The target was a DUF4309 domain-containing protein from unclassified Butyrivibrio.

Target sequence: MIKRTISTLLLASAMMITIVGCSNSATEEDTTEIEEASDSDPDNTHELTDDAFLYNGNKISILNDAAITLGYLGDYDADKSSTGSDYKNYLFDNGKIDFATNVIDGKEAPVDIGIFSPDIKTSRDVGVGSTKDEITGAYGDPDTKTDDGLIYTIEYQFDTYNITFRFDDTKAKVDMVLYTNSYYHSKTAFS

Starting minibinder sequence: MTPEDKQRVRDIFLAEARKYLGGDPEKLAEAIEILEAMLAAPNRQEYLQKERRLRNLIRAGAIQ

In silico complex, binder last:
């Protein structure tokens, strides 16, 4: 099992990457775990794998070819998108979704998808607006936690993609969920 | 975000952009434009969207 948390960009700026032992959490929980929690099973999220989320009834995976994802997302906001170079950012649905692609080996490839709306949940029924405890209840202990004074995130690393939850400045609620295609994300840094 | 916080963010991202994109004036100029748009963003969503673009652009330069 290979745990590669490195490729840090690097950030080398050195101070931008901080390993924080997830200790700044208030682990205050209520000891009541009433989680027979069937409330977390909307219609077909049970069939989603963790690389995917539902949007307007379509399963969108960070592992799909970019053309497939673009087809599901539909028209983008040209005034707020950046599509004039090989690396593109498409904004959809008034900024609820941001899809980044890059041309790799002559083909547009998916790099990452940002979600900014509480209406769009992960396969485990959490997302924008969720608390840290709700995220860790759904996904377990995070693989990486960042607290560098600019960014407060927890991240879950899967074999070919990551899910990152970014919190607001108070660390109370998620305000962005990011799906990253690990292969193409690393290739974007190289091409 | 206070002006002091914005200046700290600007200094950090400018240093990174110069380090990794300094050999490509067009990409460095693009990074600076994104950074200033990020710091001028009217809300958190637009700020975060530009920050992602900026970090991805700088990472693309890190291998040069």
């Amino acid at each position: 099992m290979i745990k590669r948390t490195i490729s840090t960009l690097l950030l080398a700026s050195a101070m931008m990457i901080t390993i924080v032992g997830c200790s700044n959490s208030a682990t205050e929980e209520d000891t009541t775990e009433i989680e027979e929690a069937s409330d977390s099973d909307p219609d077909n999220t049970h069939e989603l794998t963790d690389d995917a989320f539902l949007y307007n009834g379509n399963k969108i995976s960070i592992l799909n070819d970019a053309a497939i994802t673009l087809g599901y997302l539909g028209d983008y906001d040209a005034d707020k998108s950046s599509t004039g170079s090989d690396y593109k950012n498409y904004l959809f649905d008034n900024g609820k979704i941001d899809f980044a692609t890059n041309v790799i080996d002559g083909k547009e490839a998916p790099v990452d998808i940002g979600i900014f709306s509480p209406d769009i949940k992960t396969s485990r029924d959490v997302g924008v607006g969720s608390t840290k405890d709700e995220i860790t209840g759904a996904y377990g202990d995070p693989d990486t936690k960042t607290d560098d004074g600019l960014i407060y995130t927890i991240e879950y690393q899967f074999d070919t993609y990551n899910i990152t939850f970014r919190f607001d400045d108070t660390k109370a609620k998620v305000d962005m969920v990011l799906y990253t295609n690990s292969y193409y994300h690393s290739k974007t840094a190289f091409s | 975000m206070t002006p002091e916080d914005k200046q700290r963010v600007r200094d950090i991202f400018l240093a990174e952009a110069r380090k990794y994109l300094g050999g490509d004036p067009e990409k460095l100029a693009e990074a600076i434009e994104i950074l200033e748009a990020m710091l001028a963003a009217p809300n958190r969503q637009e700020y975060l969207q530009k920050e992602r673009r900026l970090r991805n652009l700088i990472r693309a330069g890190a291998i040069q």

All structures and effects on binding described here were computed, and none was tested experimentally.

## Variant 1

The p.Arg52Ala + p.Arg59Gly variant of the binder was predicted to lose much of its affinity. In binder helix 3, Arg52 had formed salt bridges with target Asp98 and Asp112 and lain against Met176 and Leu178, while Arg59 had hydrogen-bonded to target His185. The variant could not be placed reliably, plausibly because neither small residue could reach these partners. The starting design remained the running best.

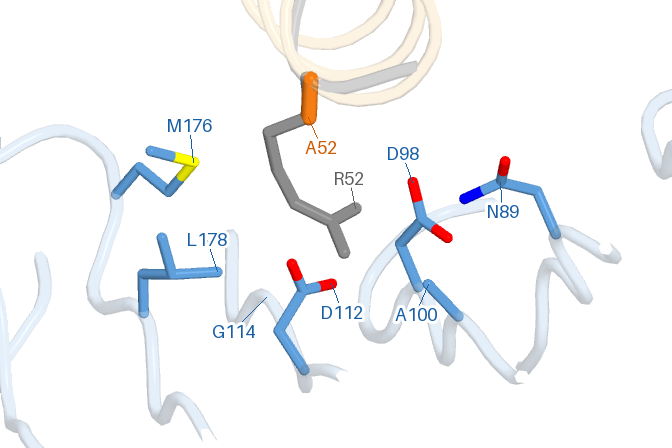
p.Arg52Ala overlaid on the earlier pose near target Asp98, Asp112 and Leu178, with the old side chain gray, the new one orange and target residues blue. These views use one predicted model apiece and draw its polar contacts as dashes; the text follows the consensus of the predictions, so the two can differ.

## Variant 2

Within binder helix 3, p.Arg44Asn + p.Glu51Lys strongly disfavored predicted binding and was discarded. Arg44 had paired with target Asp169 and Asp175, and binder Glu51 with target Arg166. No dependable pose emerged. The mutations probably spoiled this charge matching, removing a cation beside the aspartates and adding one beside the arginine.

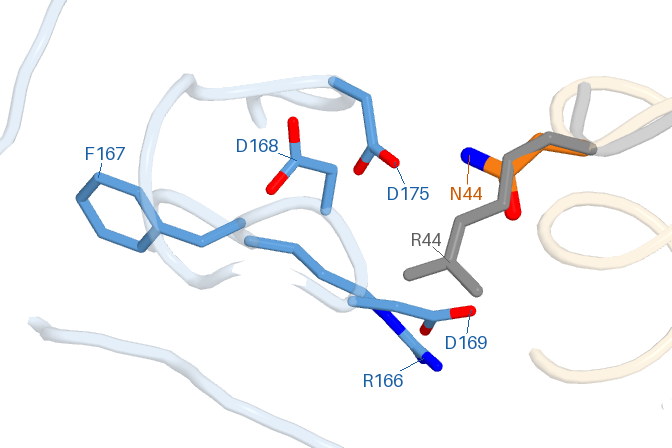
p.Arg44Asn overlaid on the earlier pose near target Arg166, Asp169 and Asp175.

## Variant 3

With p.Ile12Val + p.Arg55Lys + p.Ile63Leu in place, the binder outperformed the running best in the model, and all three mutations were carried forward. The pose shifted. Binder position 12, in helix 1, exchanged a marginal contact with target Leu150 for packing against Leu10. Binder Lys55 gave up the arginine's contact with target Ile151 and approached the like-charged Arg166, while binder loop position 63 lost its packing on target Ala189 and Phe190. Elsewhere, binder Arg8 settled against target Leu150, and binder Ala60 against target Phe190. These mixed changes did not clearly explain the gain.

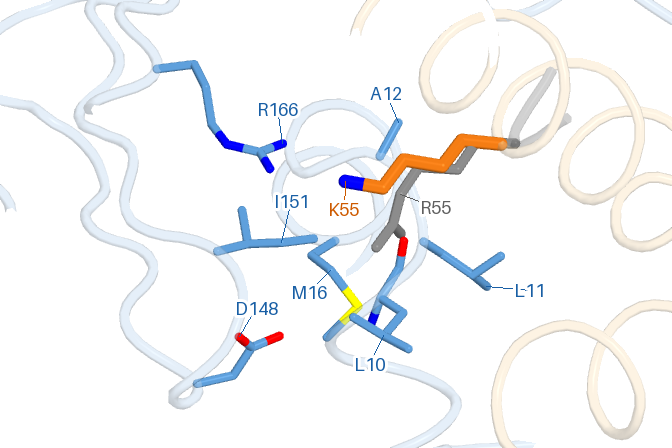
p.Arg55Lys with target Leu10, Ile151 and Arg166.

## Variant 4

Per the model, p.Phe13Leu + p.Asn56Lys + p.Leu63Ala probably lowered affinity sharply, and it was not retained. Binder Phe13 and Leu63 had only grazed the target, whereas Asn56, in helix 3, had hydrogen-bonded to target Tyr87, Asp112 and His185. The variant's placement was uncertain. Losing the compact amide, which both donates and accepts hydrogen bonds, was a plausible but unisolated cause.

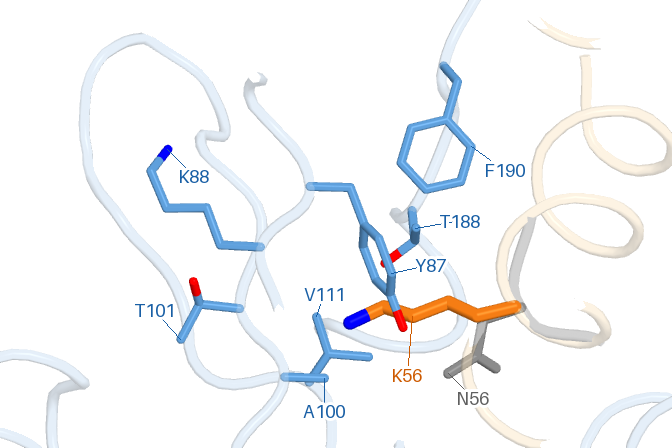
p.Asn56Lys overlaid on the earlier pose near target Tyr87, Thr101 and Val111.

## Variant 5

The p.Glu51Asp + p.Lys55Glu + p.Ala62Ile variant lost substantial predicted affinity and was set aside. In a shifted pose, binder Asp51 preserved the salt bridge to target Arg166. Binder Glu55 replaced the unfavorable charge near that arginine and hydrogen-bonded to target Ser13, and binder position 62 moved from target Met15 to Phe190. These reasonable-looking helix 3 contacts did not account for the loss.

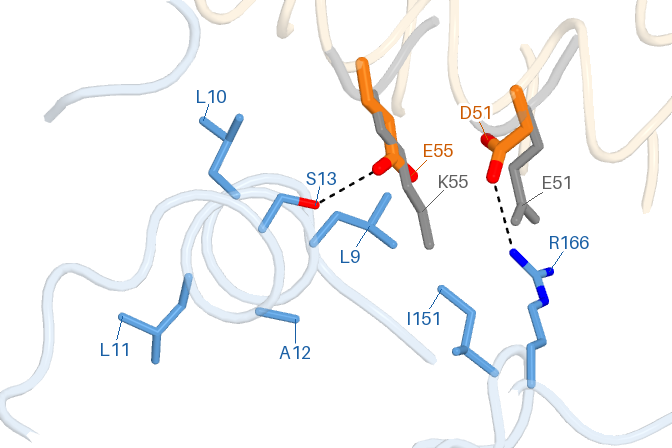
p.Lys55Glu and p.Glu51Asp with target Ser13, Ile151 and Arg166.

## Variant 6

In the binding region, p.Arg52Gln + p.Leu63Arg was computed to disfavor binding heavily and was dropped. No credible pose was obtained. Binder Leu63 had made little contact, but Arg52 had bridged target Asp98 and Asp112 and rested on Leu178. Glutamine may have offered neither the charge for the acids nor enough nonpolar surface for the leucine.

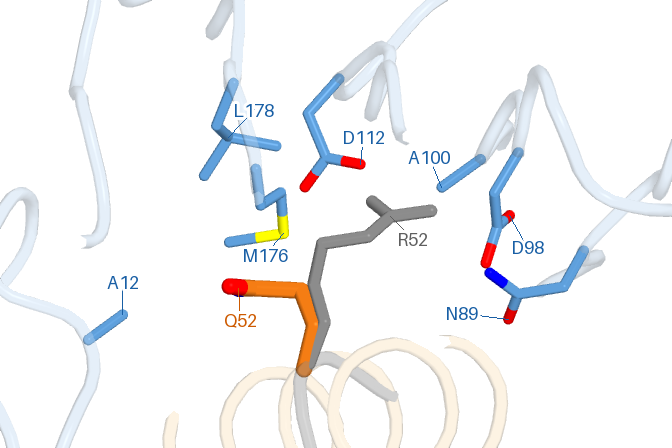
p.Arg52Gln overlaid on the earlier pose near target Asp98, Asp112 and Leu178.

## Variant 7

With p.Ala62Asp + p.Gln64His in place, the binder was predicted to underperform the running best, which stood. Binder Ala62, at the end of helix 3, had lain against target Met15, and the terminal Gln64 had brushed target Ala189, Phe190 and Ser191. Neither replacement held a stable contact. A carboxylate was probably ill suited to the methionine's nonpolar surface.

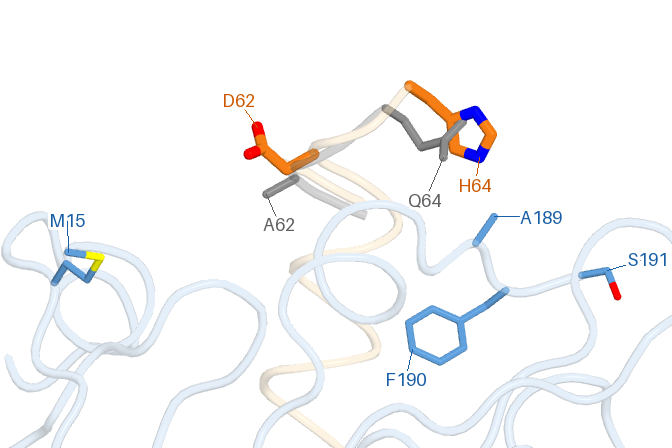
p.Gln64His and p.Ala62Asp with target Met15, Ala189 and Phe190.

## Variant 8

According to the model, p.Arg53Tyr + p.Asn56Thr + p.Ala60Glu probably reduced affinity greatly, and it was not kept. Along binder helix 3, Arg53 had hydrogen-bonded to target Ser82, Asn56 to target Tyr87, Asp112 and His185, and Ala60 had nestled against target Ala189 and Phe190. The variant found no reliable pose. Disrupted hydrogen bonds or a charge introduced at a nonpolar contact could each have contributed.

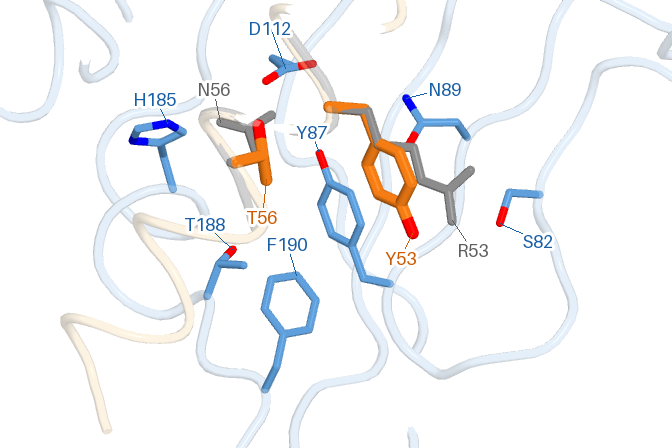
p.Asn56Thr and p.Arg53Tyr overlaid on the earlier pose near target Ser82, Tyr87 and Asp112.

## Variant 9

The p.Arg8Gln + p.Arg52Met variant gained considerable predicted affinity and became the running best. Binder Gln8, in helix 1, left target Leu150 and only skimmed Arg4 and Ile6. Binder Met52 gave up the arginine's salt bridges but packed against target Asp98, Gly114, Phe116 and Leu178, suggesting that a long, flexible, nonpolar side chain suited this patch of strands and loop.

The pose also shifted. Binder Glu16 and Tyr20 reached target Phe190, and binder Lys27 paired with target Asp86, although the salt bridge from binder Glu46 to target Lys80 was lost. Neither mutation could be credited alone.

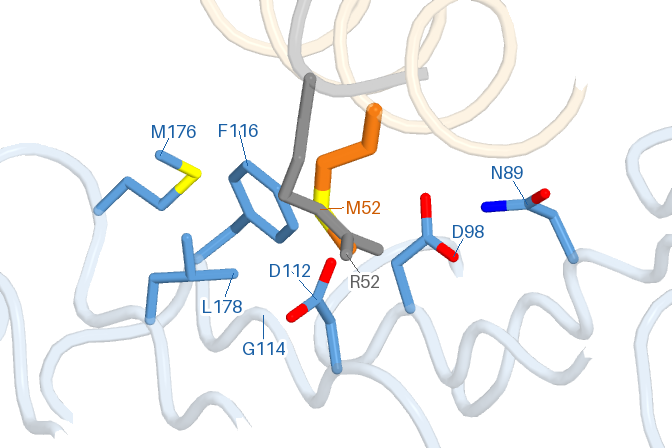
p.Arg52Met with target Asp98, Gly114, Phe116 and Leu178.

## Variant 10

At the interface, p.Glu30Lys + p.Met52Ala markedly disfavored modeled binding and was rejected. Binder Glu30, in helix 2, had hydrogen-bonded to target Tyr87, and binder Met52 had covered target Phe116 and Leu178. The complex could not be modeled with confidence. Alanine probably left that patch unfilled, and lysine could not accept a hydrogen bond as glutamate could.

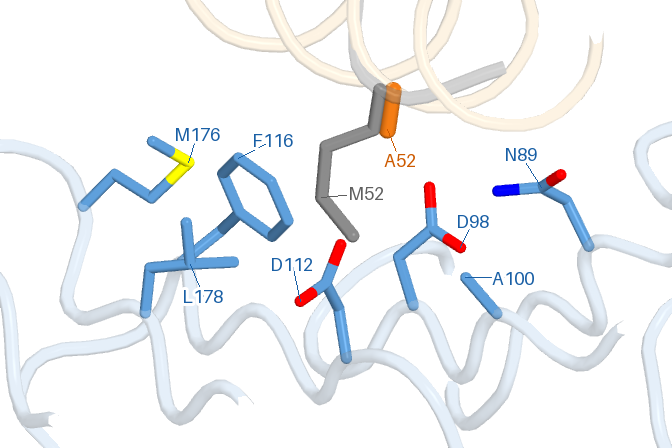
p.Met52Ala overlaid on the earlier pose near target Asp98, Phe116 and Leu178.

## Variant 11

With p.Phe13Trp + p.Gln49Val + p.Asn56Trp in place, the binder fell far below the running best in the prediction and was discarded. It adopted a different pose. Binder Asn56 had hydrogen-bonded to target Asn89, Asn102 and nearby backbone, whereas Trp56 lay on target Arg166, Asp175 and Met176. Binder position 49 moved from target Leu91, Gly95 and Phe116 to Thr146 and Ile151, and binder position 13 from target Leu10 to Tyr87 and Asn89. Tryptophan may have been too bulky for the asparagine's polar site.

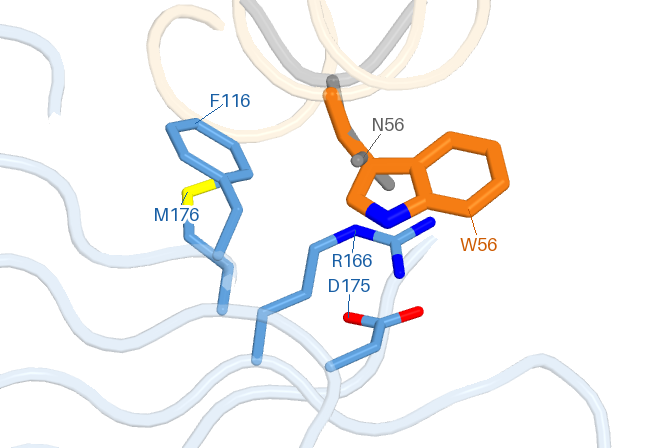
p.Asn56Trp with target Arg166, Asp175 and Met176, the old binder overlaid on the new pose.

## Variant 12

Per the model, p.Lys27Leu + p.Glu30Asp + p.Leu48Met probably lowered affinity, leaving the running best unchanged. In binder helix 2, Leu27 lost the salt bridge to target Asp86, and the shorter Asp30 lost the hydrogen bond to target Tyr87. Binder Met48 retained the leucine's contacts with target Phe116, Arg166 and Met176 and added Asp175. Binder Tyr20 also left target Phe190, while binder Phe13 reached it. The lost polar contacts seemed the likelier cause.

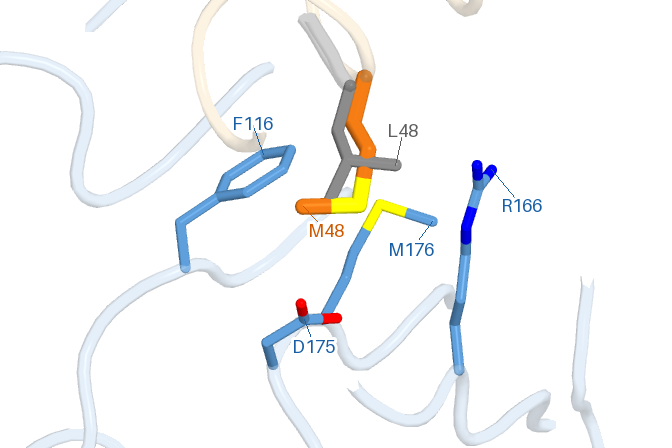
p.Leu48Met with target Phe116, Arg166, Asp175 and Met176.

## Variant 13

The p.Lys27Val + p.Arg53Glu variant was predicted to lose a great deal of affinity and was not carried forward. Binder Lys27 had paired with target Asp86, and binder Arg53 had hydrogen-bonded to target Ser82 and Tyr87. No trustworthy pose resulted. Removing both cations and adding an acid probably mismatched this region of the target.

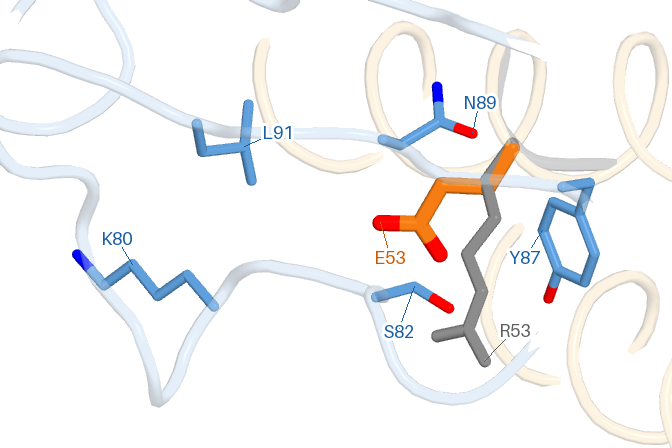
p.Arg53Glu overlaid on the earlier pose near target Ser82, Tyr87 and Asn89.

## Variant 14

Within binder helix 3, p.Met52Ala + p.Arg59Asp strongly disfavored computed binding and was dropped. Binder Arg59 had formed a salt bridge with target Asp112 and lain along His185, Thr188 and Phe190. In the variant's different pose, binder Asp59 merely grazed target Leu150, and binder Ala52 had no lasting contact. Repulsion from target Asp112 and loss of the methionine's packing may both have displaced the helix.

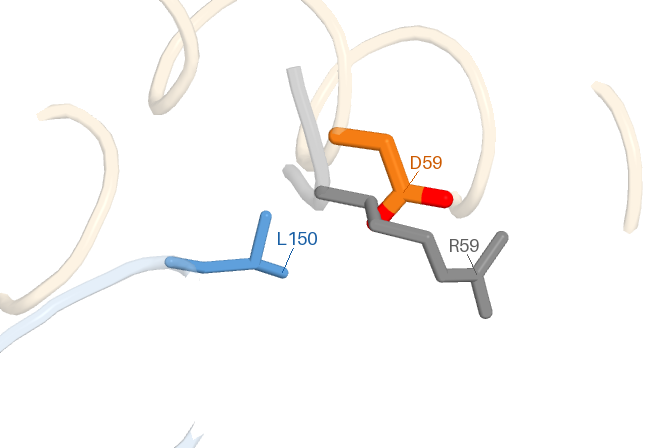
p.Arg59Asp with target Leu150, the old binder overlaid on the new pose.

## Variant 15

With p.Met52Thr + p.Lys55Phe in place, the binder was expected to underperform the running best by a wide margin and was not retained. Its position on the target was unresolved. Threonine was probably too short to reproduce the packing of binder Met52 against target Phe116 and Leu178. Binder Lys55 had lain against target Ala14 and Phe190, and the effect of an aromatic ring there could not be separated.

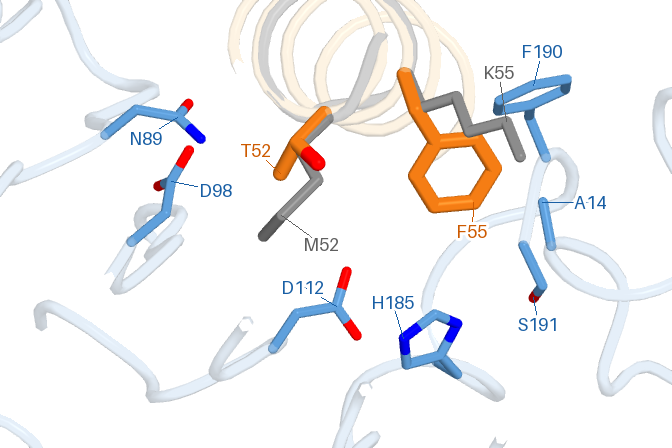
p.Met52Thr and p.Lys55Phe overlaid on the earlier pose near target Ala14, Asp98 and Phe190.

## Final design and target preferences

Variant 9 was the best design overall, with a confidently modeled interface and far better predicted binding than the start. It carried p.Arg8Gln + p.Ile12Val + p.Arg52Met + p.Arg55Lys + p.Ile63Leu.

Final sequence: MTPEDKQQVRDVFLAEARKYLGGDPEKLAEAIEILEAMLAAPNRQEYLQKEMRLKNLIRAGALQ

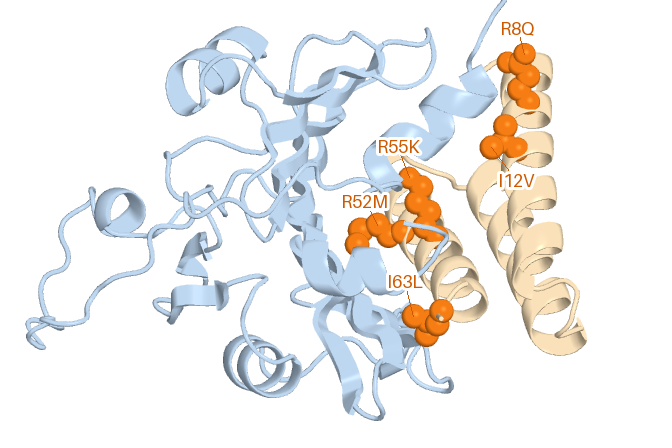
The final complex, with the target pale blue, the binder pale orange and side chains differing from the start as orange spheres.

Because mutations always came in combination, preferences at single positions were inferences. The predictions favored an interface carried by binder helix 3, with a long side chain at position 52, preferably methionine, against target Phe116 and Leu178, flanked by binder Leu48 and Gln49. They favored a compact amide at binder position 56 for the polar site around target Tyr87, Asn89 and Asn102.

Matched polar partners surrounded this center: binder Arg44 for target Asp169 and Asp175, binder Glu51 for target Arg166, binder Arg53 for target Ser82 and Tyr87, and binder Arg59 for target Asp112. Binder Lys27 and Glu30 extended the interface to target Asp86 and Tyr87, while binder Tyr20, Ile58 and Ala62 gathered around target Phe190.

The predictions disfavored variants with alanine, threonine or glutamine at binder position 52, replacements of binder Asn56, removal or reversal of the matched charges, and acids at binder positions 60 and 62 beside nonpolar target surface.